Client: One methionine stands out on my target, a STAS domain-containing protein from Paenibacillus, because the first and third helices of my 85-residue minibinder both lean on it.

Target sequence: MEHPFSMDIRYTEDAVLLDLQGELNKPAEAVLLGHHPWEEGLQGGRLCLVLNLQDINYINSAGMALLIRLARAGKKGKYHTFAYGVSEHYQKLFRMVGLTEYMMIYPEEQAVKERIAALREASSKDELS

Starting design: DEEEEEIEEILEELEEILKEGEKQGDDQFALMYRFYKLAKKKVGDNDPKLILDFMTDLLKIILPGDDKDEEEIEEIAEEKLKKIQ

Co-folded model of the target and the binder:
């Protein structure tokens, strides 16, 4: 196996971040879906899931199915799903299959952090007080 | 025109992904690549949007992972290929 899948998990106040490496394929499904019941919400009640794909070298058909399933889980779990580090090839594929309806794509982590901050500010804004 | 050029670029990038999948033994991407080539042969270079629409439909059938077997997917793909004008 030239590029085995691995995953690291990071937490911020608002987000769970998954740093993914290798190939996104059938073995990756077992690791990702077995780690947490994503349809039930995020750890600690967090509202944002962030997928770091910059070290993913290839996504096969099983990996695409995994991403679709994971991104749809966010709707049921009532959280936002973001991705960054997505190559041009995969950004176009993601748009074609409708994945971008469930997963917002950004060029880098800082852009995702700024989006999350804007979402939190808008949802918590009560200027009447 | 600019829309056709963008579509052609998308198809070239999709082709690269599917070709790599075939090389790695991904049966679903290999099947998609075969039908991509058949669609290109049928349509030629005159209307890349027809190829894109066909491939988009095919990808949406295959990638959700609803456990259709290869023979069932192939039958659906052949029917859709026949309908390309």
């Amino acid at each position: 196996m030239e590029h085995p899948f691995s995953m690291d998990i990071r937490y911020t106040e608002d987000a769970v971040l998954l740093d993914l490496q290798g190939e996104l394929n059938k073995p990756a499904e077992a690791v990702l879906l077995g780690h947490h019941p994503w349809e039930e919400g995020l750890q600690g009640g967090r509202l944002c899931l962030v997928l770091n794909l910059q070290d993913i070298n290839y996504i096969n058909s099983a990996g695409m199915a995994l991403l679709i399933r994971l991104a749809r889980a966010g709707k049921k779990g009532k959280y936002h799903t973001f991705a960054y580090g997505v190559s041009e090839h995969y950004q176009k594929l993601f748009r074609m299959v409708g994945l971008t309806e469930y997963m917002m794509i950004y060029p880098e982590e800082q852009a995702v952090k700024e989006r999350i901050a804007a979402l939190r500010e808008a949802s918590s804004k009560d200027e009447l007080s | 025109d600019e829309e056709e050029e963008e579509i052609e670029e998308i198809l070239e990038e999709l082709e690269e992904i599917l070709k790599e999948g075939e090389k790695q033994g991904d049966d679903q991407f290999a099947l998609m690549y075969r039908f991509y080539k058949l669609a290109k042969k049928k349509v030629g270079d005159n209307d890349p949007k027809l190829i894109l629409d066909f491939m988009t439909d095919l990808l949406k059938i295959i990638l959700p992972g609803d456990d259709k077997d290869e023979e069932e997917i192939e039958e659906i793909a052949e029917e859709k290929l026949k309908k390309i004008q």

Consultant: That is the target's M96, which forms a hydrophobic patch with L93 and V97. The structures and binding effects we discuss are all computed, so experiments might tell a different story.

Client: The binder's K60 rests against target V97. What does K60L do?

Consultant: It is predicted to be very harmful, and no reliable binding pose emerges. Leucine looks suited to a valine neighbour, so the contacts leave this unexplained.

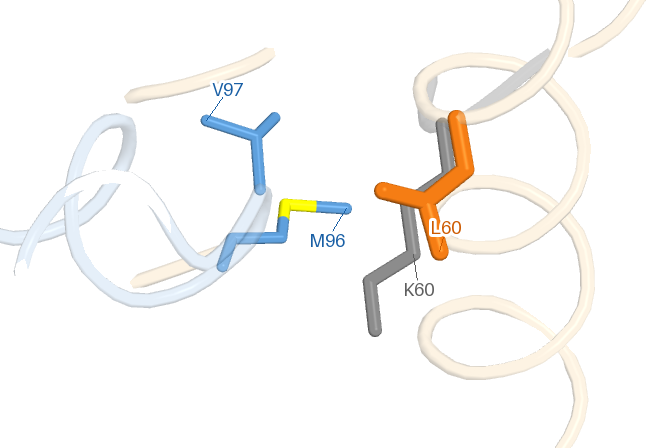
K60L near target M96 and V97, with the old side chain gray, the new one orange and target residues blue. Dashes in these pictures mark polar contacts in a single prediction; the text follows the consensus of the predictions, so the two can differ.

Client: In the binder's first helix, I10 touches target K92 and M96. How about I10D?

Consultant: Computed binding goes up, making this the best design so far. Aspartate keeps both contacts and forms a salt bridge with K92. That pairing probably outweighs the loss of binder E13's bridge to the same lysine and of backbone hydrogen bonds to target Y58.

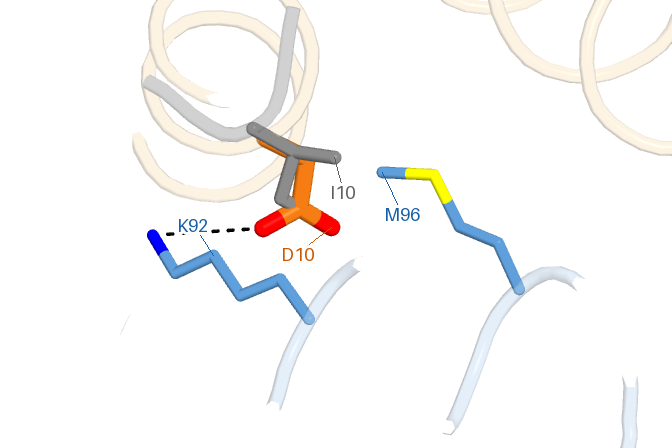
I10D beside target K92 and M96.

Client: With D10 carried forward, what if K60I replaces the lysine lying on target V97?

Consultant: That mutant is a poorer predicted binder. Isoleucine still meets V97, while binder D10 loses touch with target M96. Lysine's charge or flexibility may matter here.

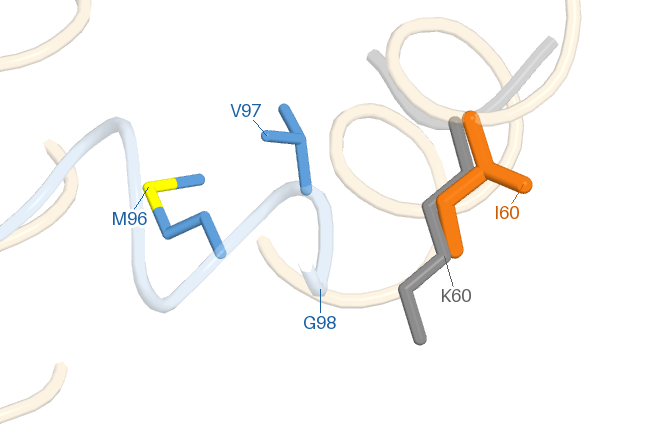
K60I with target M96, V97 and G98.

Client: The binder's loop residue D26 hydrogen-bonds to the backbone and side chain of target S61. What happens with D26L?

Consultant: It is expected to reduce affinity sharply, and the binder cannot be placed with confidence. Leucine's side chain makes no hydrogen bonds, so a polar anchor is probably lost.

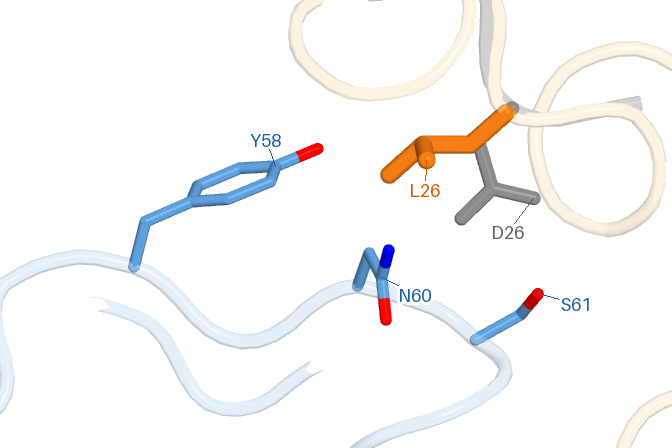
D26L laid onto the earlier design's pose, near target Y58, N60 and S61.

Client: In the binder's third helix, L59 sits against target L93, M96 and V97. And L59F?

Consultant: Computed binding goes down. Phenylalanine reaches L93 and V97 but misses M96, suggesting that a flat ring fits this patch less well than leucine.

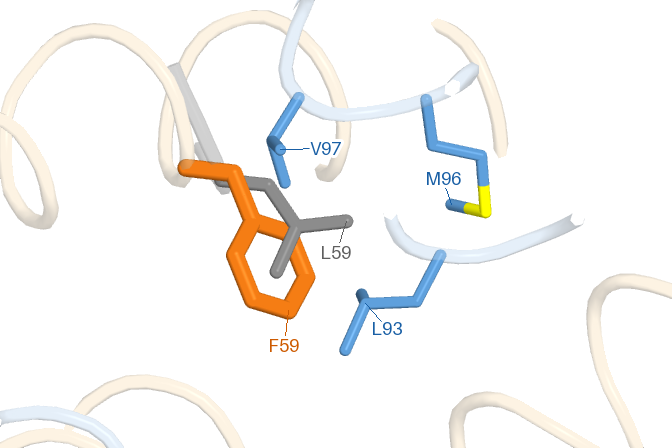
L59F against target L93, M96 and V97.

Client: T56W+L59I changes that same leucine along with binder T56, which only grazes target M96. How does it fare?

Consultant: It is expected to be a much weaker binder. Tryptophan covers target M96, V97 and G98, and binder D10 gains a salt bridge to target R95. However, I59 retains only V97, which binder K60 no longer touches. The helix may sit differently, though neither substitution can be blamed alone.

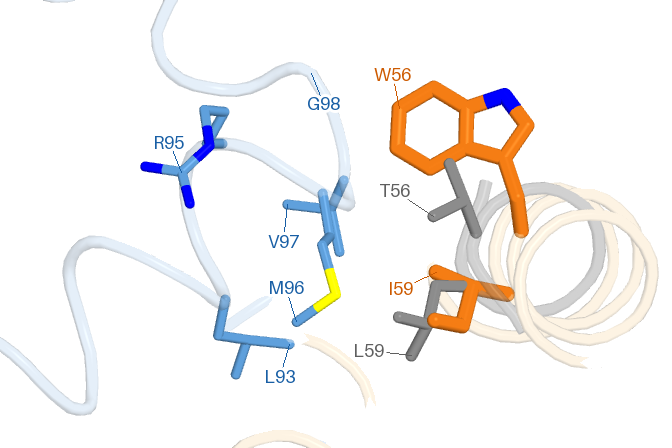
T56W+L59I with target L93, R95, M96, V97 and G98.

Client: What about D26E, at the aspartate that hydrogen-bonds to target S61?

Consultant: Computed binding falls steeply. Glutamate gives up S61 and bonds to target N60 instead. The charge is unchanged, so the extra methylene probably carries the carboxylate out of position.

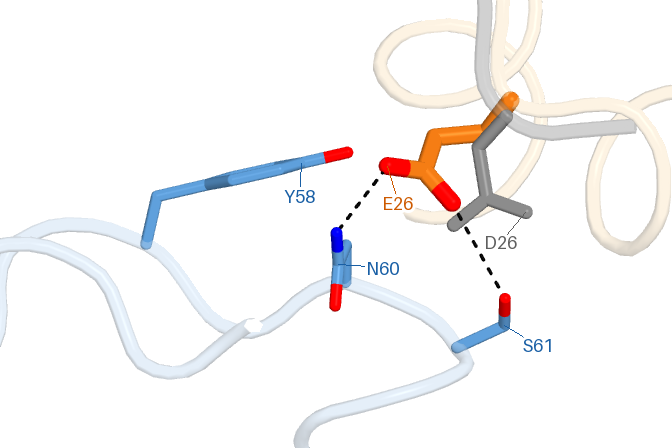
D26E near target Y58, N60 and S61.

Client: Binder E20 lies against target Y58, and binder K60 against target V97. What comes of E20F+K60Y?

Consultant: The pair is predicted to be harmful. Each ring keeps the old partner and finds no new one. Removing two surface charges may cost something, but their effects cannot be separated.

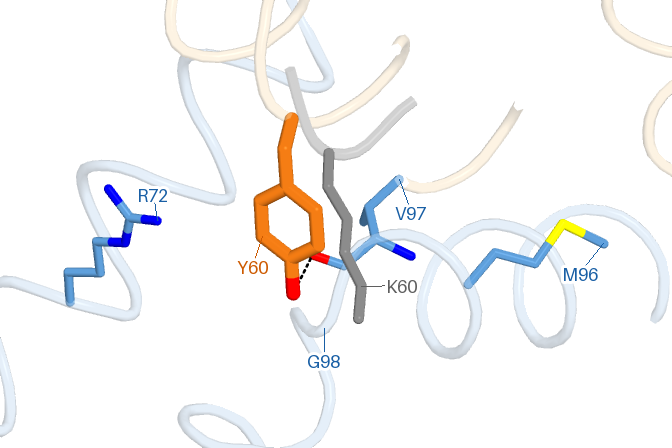
K60Y with target R72, M96, V97 and G98.

Client: On the binder's second helix, F29 contacts target N60 and S61. What does F29L give?

Consultant: It gives a poorer predicted binder. Leucine touches only S61, so the broader ring seems needed to span this stretch of the target.

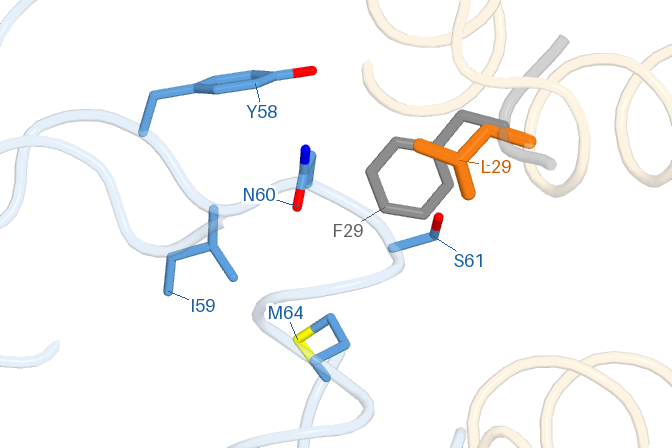
F29L beside target Y58, I59, N60, S61 and M64.

Client: Binder I17 nestles among target H89, Y90 and L93. How does I17V compare?

Consultant: It is expected to reduce affinity. Valine, one carbon smaller, reaches only H89 and probably leaves a gap beside Y90 and L93.

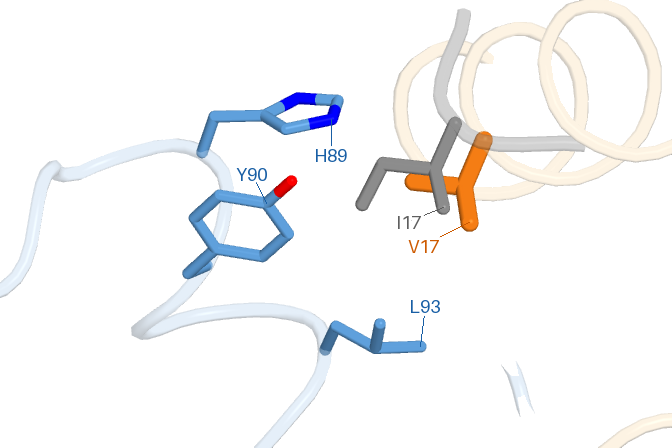
I17V with target H89, Y90 and L93.

Client: D26N+F29W alters both the aspartate bonded to target S61 and the ring over target N60 and S61. What is the prediction?

Consultant: Computed binding drops a long way, with no trustworthy pose to inspect. Asparagine removes a charge and tryptophan adds bulk, and either might upset the fit around S61.

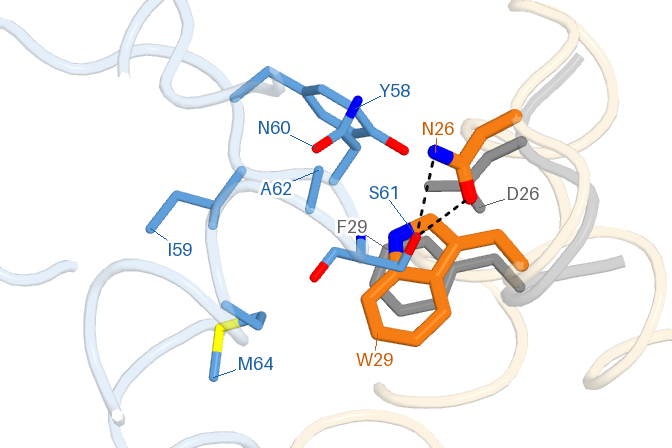
D26N+F29W near target Y58, N60, S61 and M64.

Client: Suppose the leucine on target L93, M96 and V97 becomes glutamine, in L59Q?

Consultant: That is predicted to be very harmful. Glutamine touches V97 and hydrogen-bonds to its backbone but leaves L93 and M96. Binder K60 also loses V97, while binder D10 gains a bridge to target R95. The new polar contacts apparently cannot replace hydrophobic packing.

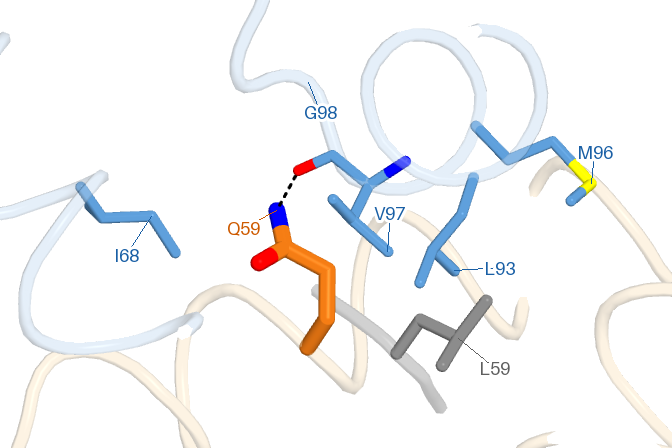
L59Q with target I68, L93, M96, V97 and G98.

Client: Binder E9 forms a salt bridge with target K92, and binder F29 covers target N60 and S61. What about E9L+F29N?

Consultant: This mutant is a far poorer predicted binder, and its placement is uncertain. Leucine cannot form the bridge and asparagine lacks the ring's surface, so either loss could contribute.

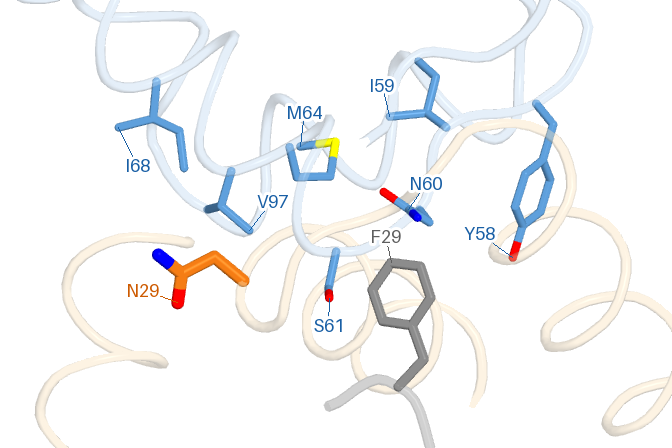
F29N laid onto the earlier design's pose, near target Y58, N60, S61 and M64.

Client: Binder Q28 also touches and hydrogen-bonds to target S61. Does Q28D change anything?

Consultant: It is predicted to be harmless, with no real gain, so Q28 stays. Aspartate keeps both interactions, although binder D10 and L14 lose contact with target M96. The position seems to accept another polar side chain.

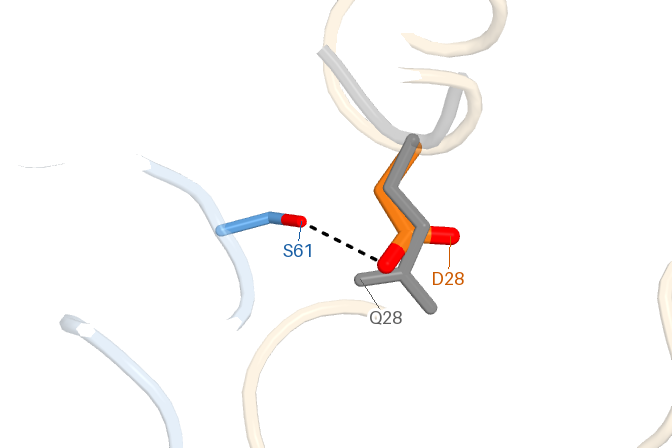
Q28D beside target S61.

Client: Binder E13 leans on target H89 and K92. How does E13S turn out?

Consultant: It is expected to enhance affinity, and S13 joins D10 in the best design so far. Serine touches and hydrogen-bonds to H89, and binder E16 gains a hydrogen bond to it too. The shorter side chain may let that histidine settle between them.

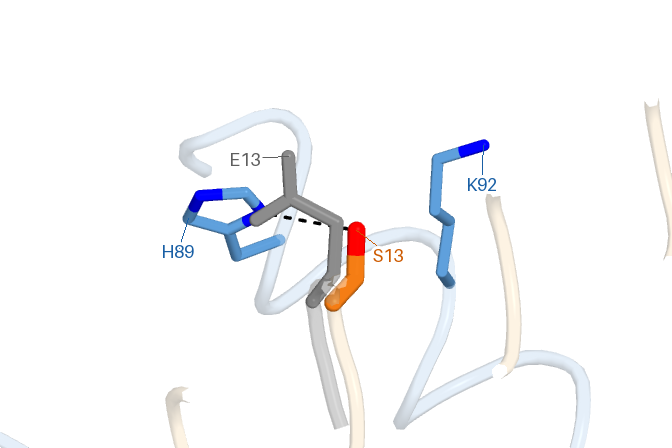
E13S with target H89 and K92.

Client: Binder G21 just brushes target Y58, while binder K60 still rests on target V97. What does G21D+K60L do?

Consultant: It is expected to be a much weaker binder, even though D21 hydrogen-bonds to Y58 and L60 keeps V97. The contacts do not explain this. K60L is a plausible cause, given its result alone in the starting design, but G21D's share is unknown.

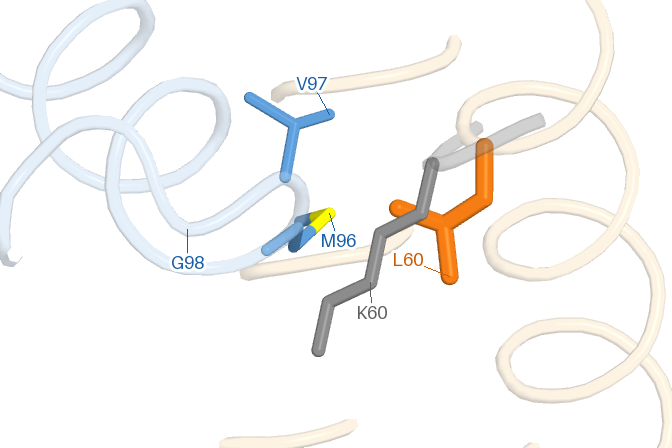
K60L near target M96, V97 and G98.

Client: Binder I17 contacts target H89, Y90 and L93, and binder Q28 now hardly reaches target S61. And I17H+Q28S?

Consultant: Computed binding stays about level, so neither is kept. Histidine retains those partners, adds target Y58, and hydrogen-bonds to target H89 and the backbone of target I59, while S28 only skims S61. Other contacts form elsewhere, but binder S13 and E16 lose their bonds to H89, so gains and losses may cancel.

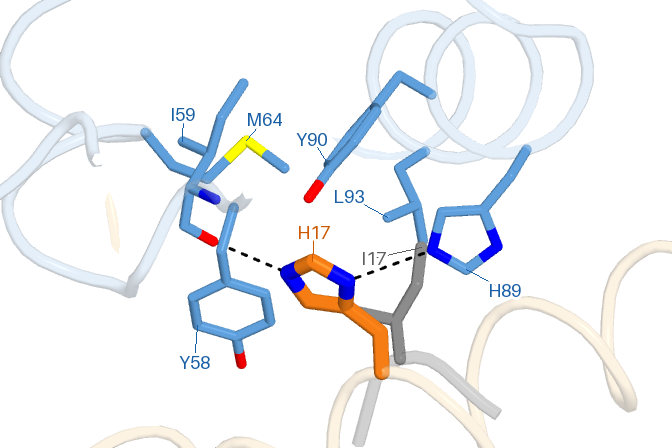
I17H among target Y58, I59, H89, Y90 and L93.

Client: Binder Q24 touches target Y58, and binder P64 makes only glancing contact with target A65, I68 and R72. What about Q24R+P64Y?

Consultant: The pair is predicted to be helpful and enters the best design so far. Arginine keeps Y58 and forms a salt bridge with target E23. Tyrosine lies against target I68, R72 and V97 and hydrogen-bonds to the V97 backbone. Nearby packing shifts, with binder L63 gaining target I68 and binder L59 losing target L93. Both the charge pairing and the wider coverage could help, so neither substitution gets sole credit.

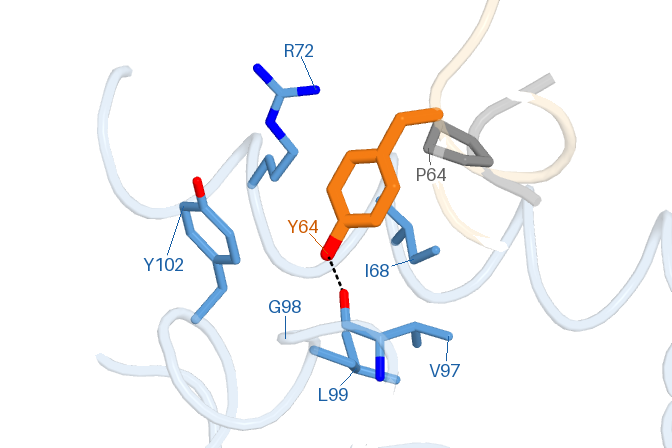
P64Y with target I68, R72, V97, G98, L99 and Y102.

Client: On that background, binder E20 still lies against target Y58. What does E20R bring?

Consultant: Predicted affinity is essentially unchanged, and E20 stays. Arginine keeps Y58 and hydrogen-bonds to the backbone of target N57. That gain may be offset as binder G21 loses a backbone hydrogen bond to Y58 and binder S13 loses contact with target K92, though S13 gains a bond to the target's H89 backbone.

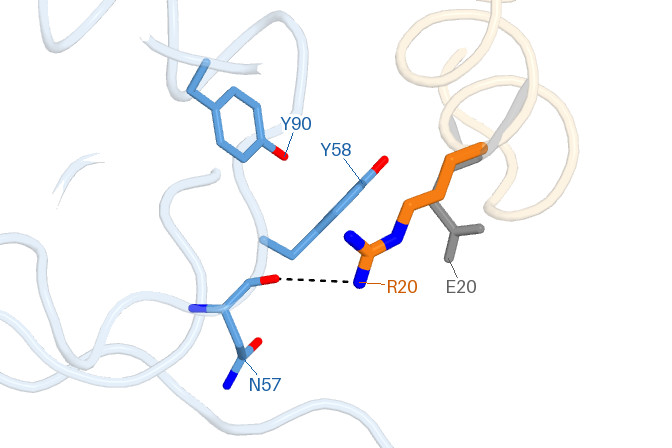
E20R near target N57, Y58 and Y90.

Client: Which design comes out best overall?

Consultant: It is I10D+E13S+Q24R+P64Y, a far better predicted binder than the start, with a confidently modelled interface.

Final design: DEEEEEIEEDLESLEEILKEGEKRGDDQFALMYRFYKLAKKKVGDNDPKLILDFMTDLLKIILYGDDKDEEEIEEIAEEKLKKIQ

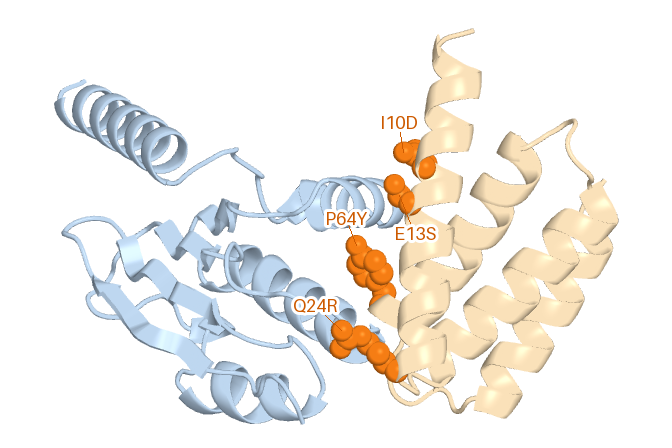
The whole final complex, with the target pale blue, the binder pale orange and the side chains that differ from the start as orange spheres.

Client: So what does this target want from a binder?

Consultant: The predictions favor a closely fitted hydrophobic centre with well-placed polar groups around it. Binder L14, L52, T56, L59 and L63 cover the target's M96 and V97, and leucine is preferred at 59 over every alternative tried. Binder position 17 needs enough reach for target Y90 and L93, which isoleucine supplies. Around target N60 and S61, the preference is for a short aspartate at binder 26 and phenylalanine at 29, while 28 accepts other polar residues.

At the edges, the predictions favor aspartate at binder 10 near target K92, and serine at binder 13 beside target H89. They also favor, as a pair, arginine at binder 24 facing target E23 and tyrosine at binder 64 across target I68, R72 and V97.

They argue against lengthening binder D26 or making it hydrophobic, shrinking I17 or F29, putting a ring or a polar group at 59, and exchanging K60 for a hydrophobic residue. An added hydrogen bond or salt bridge is no guarantee of better computed binding, especially when it displaces a contact that already fits.